# Editing a nanobody against a NIPSNAP domain protein

The target is a NIPSNAP domain-containing protein from Pseudomonadota: MIVEMRTYSLTPGSVSKWLRLYEEKGFPVHKEILGNLIGYFHTEIGDVNEVIHMWGYESFEDRQQRRAQLAKHADWQAFLADALPILQTQQIKILSCATFSPIR

The starting nanobody, numbered sequentially along its chain, is: QVQLVESVGGLVQPGDSLRLSCAASGPNFDLNSFAWFRQVPGKEREFVSHINHRGKAYYADSVEGRFTISRDSAKRTVYLQMNTLAPEDTAAYYCAAVDPMILGRVGLFDVTSWGQGTLVTVSS

Co-folded model of the target and the binder:
């Protein structure tokens, strides 16, 4: 399994707005298509205008197929219309699991 | 669904200019981000340029200052203006849709849809 970690910096004070928007309009289609949500977090101490989320895939090919399918979905595009104005920066890391990780 | 169709490329001389266009069909052109990649036979596709949904452009070091990416919402078209072409620019050029959450430089794994590609040849 490979893990994609996404870190989004949001407009200051917008974390609660982002989480409500995502839960209502983004999460159902996002989870349906990507399938394996590992976790979805926001920073409590530190960079407090930040969300971090992680998704598992069987392979790079599995990731590419699922993300291509997501990009085509009308519900995802509707979420993006509301979400993109809130996004300030993003960082993406593709991770391998350590053998001792409970998620692998 | 975003479908991408590149213009016909061409055969040009060193120092010439050429403009590629990419017609992007499907809904929500303004929400999408677009990129150009190129491929020399026997090599992997390499990043050329990206224009994000906010209109900010990014370039590979090898083309910065010579190439300009742009987008036209009314025509639903992405452009690549290629100036001062050299034989090293000979490649198949691909238009790509990329994850709009990626605001900066993009890699192959950020592409969600590819065009069919168009050949640009810079002769000696």
């Amino acid at each position: 399994m490979i893990v994609e970690m996404r870190t989004y910096s949001l407009t200051p004070g917008s974390v609660s707005k982002w989480l409500r928007l995502y839960e209502e309009k983004g999460f159902p289609v996002h989870k349906e298509i990507l399938g394996n949500l590992i976790g979805y977090f926001h920073t409590e101490i530190g960079d407090v205008n930040e969300v971090i989320h992680m998704w598992g895939y069987e392979s790079f090919e599995d990731r590419q197929q699922r993300r291509a399918q997501l990009a085509k979905h009308a519900d995802w595009q509707a979420f993006l219309a509301d979400a993109l104005p809130i996004l300030q920066t993003q960082q993406i890391k593709i991770l391998s699991c350590a053998t001792f990780s409970p998620i692998r | 669904q975003v479908q991408l169709v590149e213009s016909v490329g061409g055969l040009v001389q060193p120092g010439d200019s050429l403009r590629l266009s990419c017609a992007a069909s499907g809904p929500n052109f303004d929400l999408n981000s677009f990129a150009w990649f190129r491929q020399v036979p026997g090599k992997e596709r390499e990043f050329v340029s990206h224009i994000n949904h906010r209109g900010k452009a990014y370039y590979a070091d090898s083309v910065e200052g010579r190439f300009t990416i742009s987008r036209d919402s009314a025509k639903r078209t992405v452009y690549l203006q290629m100036n001062t072409l050299a034989p090293e620019d000979t490649a198949a050029y691909y238009c790509a849709a990329v994850d709009p959450m990626i605001l900066g430089r993009v890699g192959l794994f950020d592409v969600t849809s590819w065009g069919q590609g168009t050949l640009v040849t810079v002769s000696s």

Every structure and binding outcome described here is a computational prediction, not a measurement.

## Trial 1

What does Asn28Thr/Ile102Gly do to the starting nanobody?

The pair is predicted to weaken binding greatly. Originally, Asn28 in CDR1 hydrogen-bonds to target Gln77, and Ile102 in CDR3 packs against target Gln90 and Ile92. The variant has no reliable placement on the target. Glycine removes a hydrophobic side chain and loosens the backbone, but either edit could be responsible. The starting design remains the template, the best design so far, on which each new trial is built.

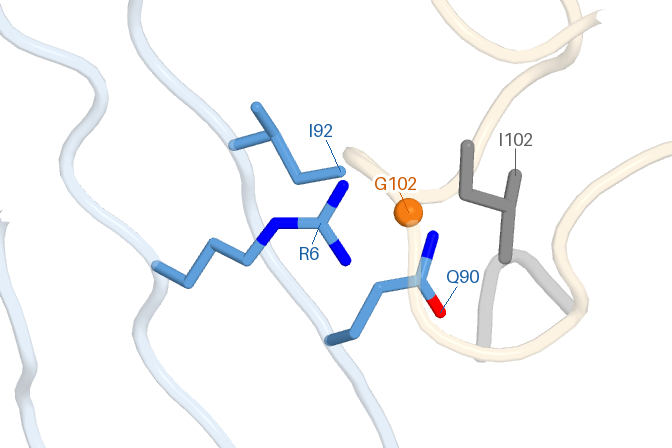
Ile102Gly, overlaid on the template's pose near target Arg6, Gln90 and Ile92, with the old side chain gray, the new one orange and target residues blue. The close-ups each come from a single predicted structure, whose polar contacts are dashed; a bond that most other predictions lack is treated as absent in the text.

## Trial 2

How does Leu31Tyr in CDR1 fare?

It is predicted to weaken binding sharply, and the template stays. Leu31 rests against Ala81 on a target helix, whereas the tyrosine variant finds no convincing pose. The larger ring may be hard to accommodate in this template, though no contacts are available to show why.

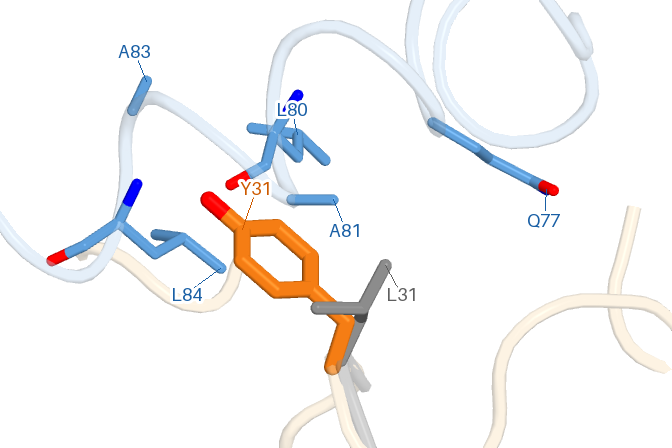
Leu31Tyr, overlaid on the template's pose beside target Leu80, Ala81 and Leu84.

## Trial 3

What follows from Gly104Asn/Thr112Asp, both in CDR3?

Together they are predicted to strengthen binding, and both enter the template. Gly104 only grazes target Gln90, while asparagine supplies an amide that hydrogen-bonds to it. Asp112 keeps threonine's contact with target Ala71 and brings a negative charge near target Arg67. Either change could help.

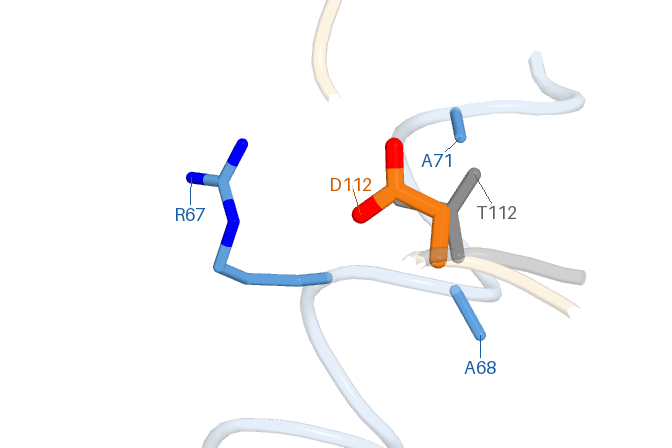
Thr112Asp with target Arg67, Ala68 and Ala71.

## Trial 4

What happens with Pro27Leu in CDR1 and Met101Phe in CDR3?

Binding is predicted to strengthen, so both edits are kept. Position 27 hardly reaches target Gln77 with either side chain. Met101 touches target Tyr8, Leu84 and Leu87, and phenylalanine adds Trp18, Trp76, Leu80 and Ala83, suggesting that its ring fills this hydrophobic pocket better, although the trial does not separate the edits.

Elsewhere, binder Asn32 gains a hydrogen bond to target Gln77, binder Asn28 now bonds to that residue through backbone instead of side chain, and binder Gln1 leaves target Lys72.

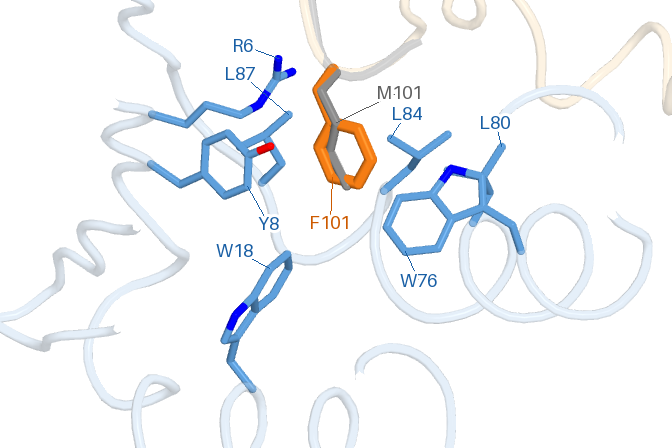
Met101Phe among target Tyr8, Trp18, Trp76, Leu80, Leu84 and Leu87.

## Trial 5

How does the design respond to Asn104Leu?

This edit is predicted to weaken binding and is dropped. Leucine is close to asparagine in size but cannot make its hydrogen bond to target Gln90, and it finds no lasting contact. Binder Leu103 also loses its backbone hydrogen bond to Gln90, so Asn104 may help hold this stretch of loop against the target strand.

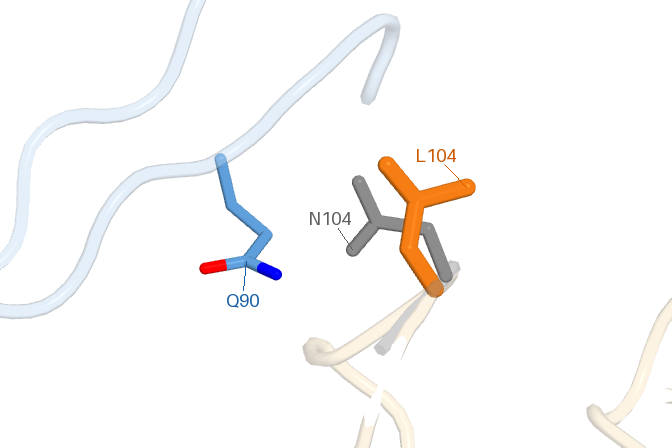
Asn104Leu beside target Gln90.

## Trial 6

What is the effect of Phe101Tyr/Asn104Asp?

The combination is predicted to weaken binding substantially, leaving the template unchanged. Tyr101 stays in the pocket but loses target Trp76 and Ala83, perhaps because its hydroxyl suits nonpolar surroundings poorly. Asp104, lacking asparagine's hydrogen-bond donor, no longer holds target Gln90. The hydrogen bonds from binder Leu103 to Gln90 and binder Asn32 to target Gln77 also vanish. Both edits are plausible causes.

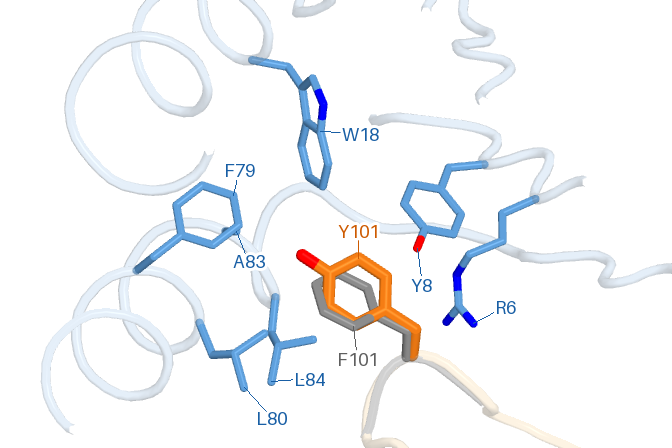
Phe101Tyr with target Tyr8, Trp18, Phe79, Leu80, Ala83 and Leu84.

## Trial 7

What does Leu31Tyr do on the current template?

Here it is predicted to strengthen binding, and it is carried forward. Leu31 now lies against target Leu80 and Ala81, and tyrosine's broader ring extends that contact to Leu84. This apparently outweighs binder Pro100 losing Leu84 and binder Phe101 losing target Trp18.

The same edit fared badly in trial 2. The four edits adopted since may anchor the nanobody well enough for the ring to settle, so an edit's value can depend on its background.

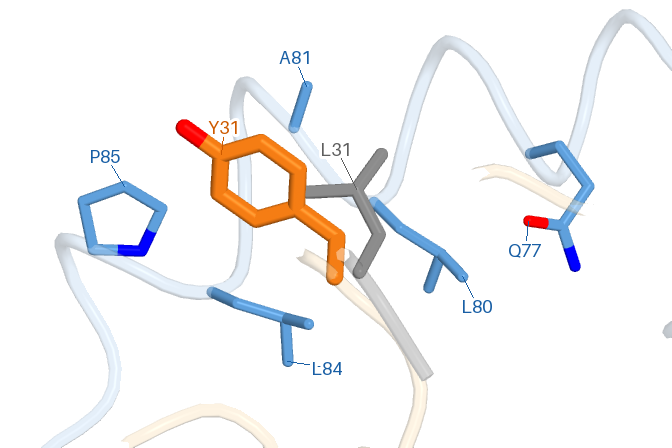
Leu31Tyr with target Leu80, Ala81, Leu84 and Pro85.

## Trial 8

How does Phe101Leu/Asp112Ala compare with the template?

It is predicted to weaken binding markedly, and neither edit is kept. The smaller Leu101 retains target Tyr8, Leu80 and Leu84 but gives up Trp76, Ala83 and Leu87. In this template Asp112 forms a salt bridge with target Arg67 and packs against Ala71, whereas alanine merely brushes Ala68 and Ala71.

Binder Tyr31 and Asn32 lose contacts too, and a new salt bridge from binder Asp110 to target Arg63 does not compensate. Poorer pocket filling and lost charge pairing could both contribute.

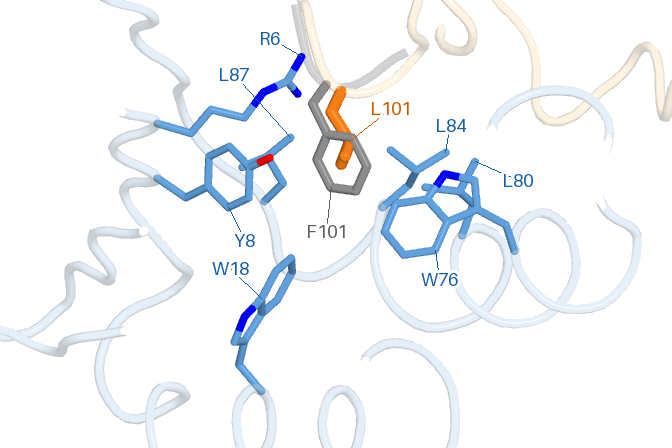
Phe101Leu among target Tyr8, Trp18, Trp76, Leu80, Leu84 and Leu87.

## Trial 9

What comes of Phe101Tyr/Ile102Thr?

A large weakening of binding is predicted, so the template stands. Phe101 occupies the hydrophobic pocket and Ile102 lies on target Gln90 and Ile92, but the variant cannot be placed with confidence. Each edit introduces a hydroxyl where a nonpolar side chain packs, which may be costly at either site.

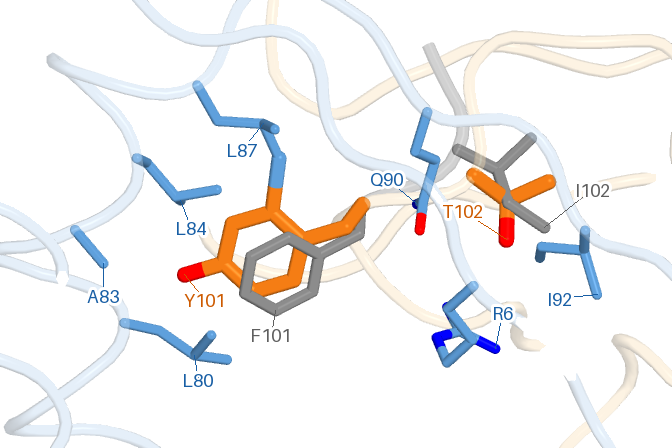
Phe101Tyr/Ile102Thr with target Leu80, Leu84, Leu87, Gln90 and Ile92.

## Trial 10

Where does Asp99Glu/Phe101Tyr leave the design?

These CDR3 edits are predicted to weaken binding severely and are discarded. Asp99 forms salt bridges with target Arg6 and Arg67, next to the pocket-filling Phe101, and the variant has no dependable pose. Glutamate keeps the charge, but its extra carbon might misplace it. Since Tyr101 is present in two other poor variants, glutamate cannot be singled out.

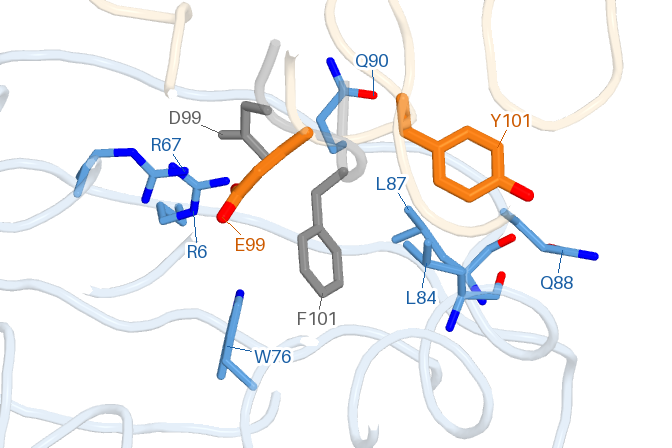
Asp99Glu/Phe101Tyr, overlaid on the template's pose near target Arg6, Arg67, Trp76, Leu84 and Leu87.

## Trial 11

What does Tyr31Arg change?

Arginine is predicted to weaken binding, so tyrosine stays. Arg31 still lies along target Leu80 and Ala81 but loses Leu84, which binder Pro100 picks up. A flexible, charged chain probably covers this nonpolar helix face less well than a broad ring.

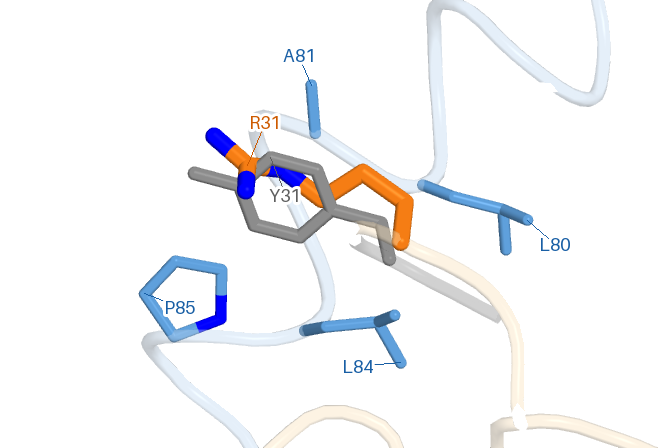
Tyr31Arg with target Leu80, Ala81, Leu84 and Pro85.

## Trial 12

How does Asn32Arg in CDR1 turn out?

Binding is predicted to weaken, and the template is retained. Asn32 hydrogen-bonds to target Gln77, while the longer arginine only skims target Ala71 and Leu80. Nearby packing shifts: binder Tyr31 loses Leu80, and binder Phe101 trades target Trp76 for Trp18. A short polar side chain seems better matched to this space.

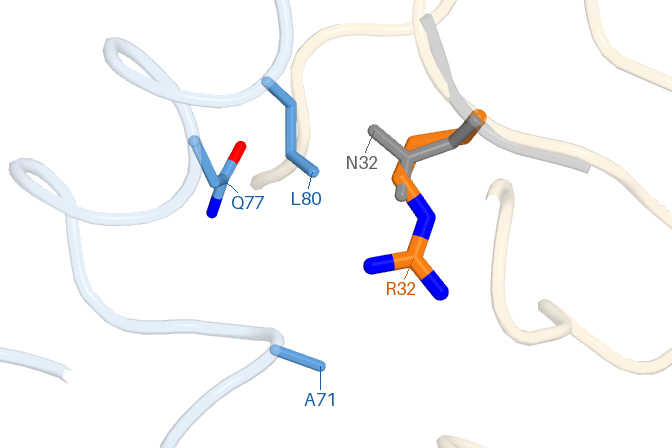
Asn32Arg with target Ala71, Gln77 and Leu80.

## Trial 13

What results from Ile102Tyr?

The edit is predicted to weaken binding considerably and is not adopted. Tyrosine packs on target Gln90 and Ile92 just as isoleucine does. Binder Asn32 loses its hydrogen bond to target Gln77, but other contacts appear, including a backbone hydrogen bond from binder Phe101 to Gln90. The contacts do not explain so large a drop.

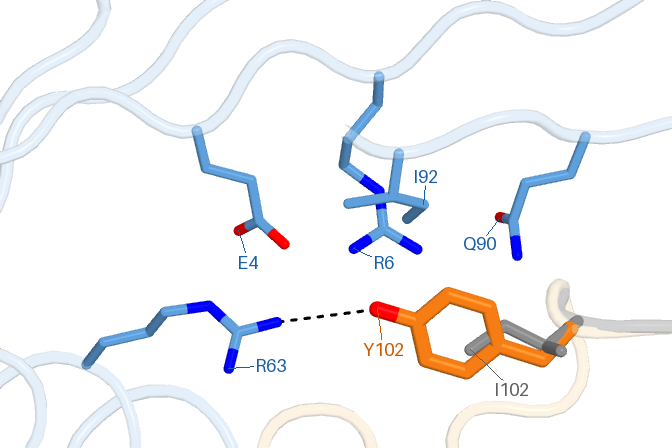
Ile102Tyr with target Glu4, Arg6, Arg63, Gln90 and Ile92.

## Trial 14

How does Asp99Ser/Pro100Leu affect the design?

The pair is predicted to weaken binding greatly, so the template holds. No credible pose emerges. Serine cannot replace Asp99's salt bridges to target Arg6 and Arg67, and leucine lacks the backbone constraint of Pro100, which packs on target Leu80. Lost charge, altered loop shape or both may be responsible.

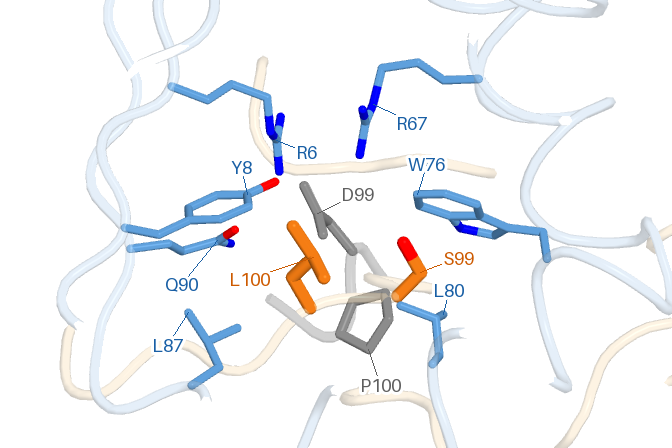
Asp99Ser/Pro100Leu with target Arg6, Tyr8, Arg67, Trp76 and Leu80.

## Trial 15

What do the CDR3 edits Leu103Ile/Phe109Met do?

They are predicted to leave binding about the same and are not carried forward. Position 103 shifts its packing from target Leu87 to Thr89 while keeping its backbone hydrogen bond to Gln90. Met109, like phenylalanine, packs on target Phe60 and bonds through its backbone to Arg63. These sites may tolerate hydrophobic swaps because backbone bonds do not require one particular side chain.

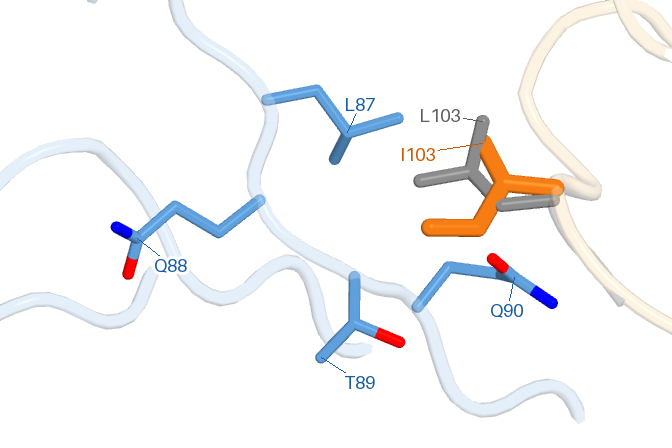
Leu103Ile with target Leu87, Gln88, Thr89 and Gln90.

## Trial 16

How does the template compare with its Tyr31His/Asn104His variant?

The histidines are predicted to weaken binding, and both are set aside. The smaller, more polar ring at 31 keeps target Ala81 but loses Leu80 and Leu84. His104 makes only glancing contact with target Gln90, in place of asparagine's hydrogen bond. Either loss could account for the result.

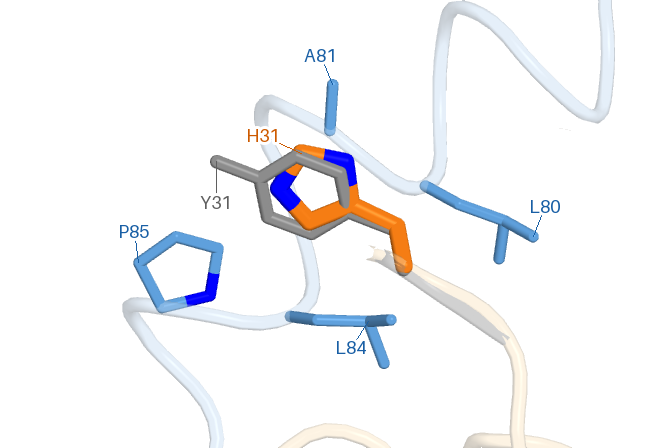
Tyr31His with target Leu80, Ala81, Leu84 and Pro85.

## Trial 17

What happens when Phe101Met restores the starting residue?

This reversal is predicted to weaken binding sharply, so Phe101 remains. Methionine keeps target Tyr8, Leu84 and Leu87 but loses Trp76, Leu80 and Ala83. In CDR1, Tyr31 loses target Leu80 and Asn32 loses target Gln77. This single edit isolates phenylalanine's value and suggests that filling the pocket also steadies the neighboring loop.

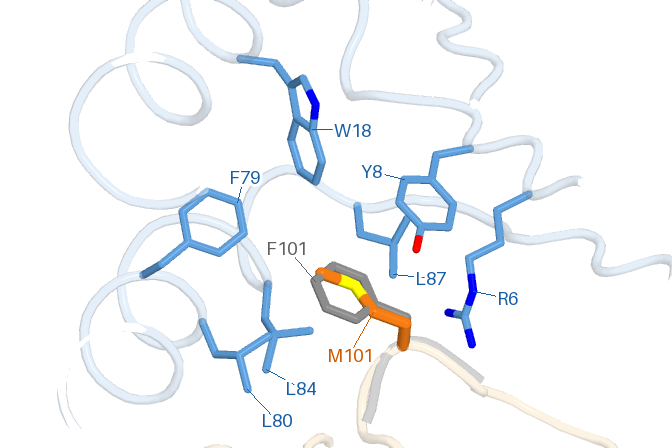
Phe101Met among target Tyr8, Trp18, Phe79, Leu80, Leu84 and Leu87.

## Trial 18

What is the outcome of Asp99Gly?

Glycine is predicted to weaken binding drastically, and the template is unchanged. It removes the carboxylate that bridges target Arg6 and Arg67, and the variant has no trustworthy pose. With no second edit involved, Asp99 itself appears crucial, probably for its charge pairing, though glycine's flexibility may add to the loss.

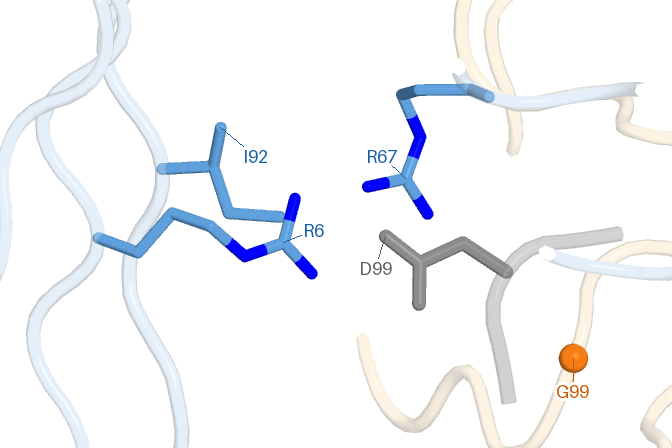
Asp99Gly, overlaid on the template's pose near target Arg6, Arg67 and Ile92.

## Trial 19

How does Phe109Ile fare?

Binding is predicted to stay essentially unchanged, and the template keeps phenylalanine. Ile109 loses the packing on target Phe60 but preserves the backbone hydrogen bond to Arg63, while binder Pro100 gains target Leu84. An aromatic ring therefore seems dispensable at 109.

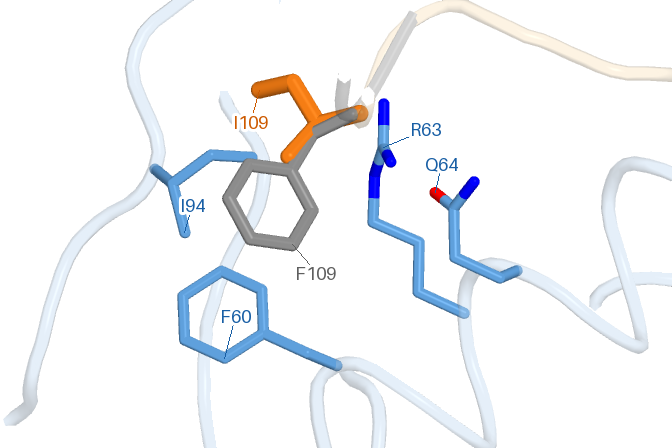
Phe109Ile with target Phe60, Arg63, Gln64 and Ile94.

## The final design

The best design is the template from trial 7, carrying Pro27Leu/Leu31Tyr/Met101Phe/Gly104Asn/Thr112Asp. It has a confidently modelled interface and is predicted to bind far more strongly than the start.

Its sequence is: QVQLVESVGGLVQPGDSLRLSCAASGLNFDYNSFAWFRQVPGKEREFVSHINHRGKAYYADSVEGRFTISRDSAKRTVYLQMNTLAPEDTAAYYCAAVDPFILNRVGLFDVDSWGQGTLVTVSS

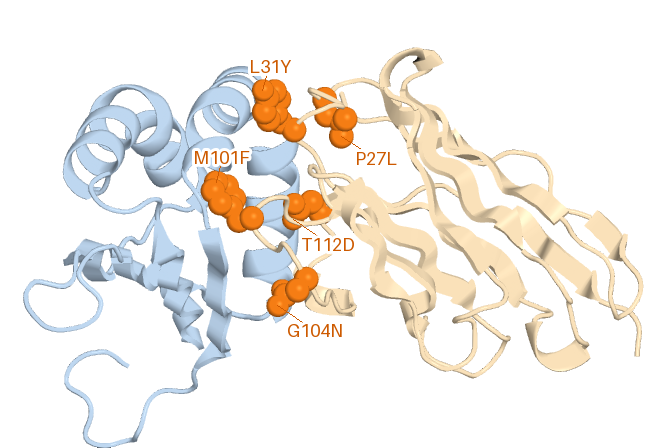
The final complex, with the target pale blue, the binder pale orange and side chains that differ from the start shown as orange spheres.

## What this target wants from a binder

The predictions favor a CDR3 anchored by Asp99, between target Arg6 and Arg67, and Phe101, in the pocket lined by target Tyr8, Trp76, Leu80, Ala83, Leu84 and Leu87. They also favor the compact, hydrophobic Ile102 against target Gln90 and Ile92.

Around this core, they favor Tyr31 across the target's nonpolar helix face, at least with the other adopted edits present, and short amides at binder positions 32 and 104 to reach target Gln77 and Gln90. Binder Asp112 offers another salt bridge to target Arg67, though neither it nor Leu27 is tested alone. Binder positions 103 and 109 accept the hydrophobic swaps tried, with their backbone hydrogen bonds intact. The CDR2 contacts, His53 on target Leu84 and Arg54 to the backbone of Leu84 and Leu87, persist but are untested.

The predictions argue against removing the charge at binder position 99, using methionine at 101, enlarging 102 to tyrosine, placing arginine at 31 or 32, and putting leucine at 104. Tyrosine and leucine at 101 also look unfavorable, although they appear only alongside other edits.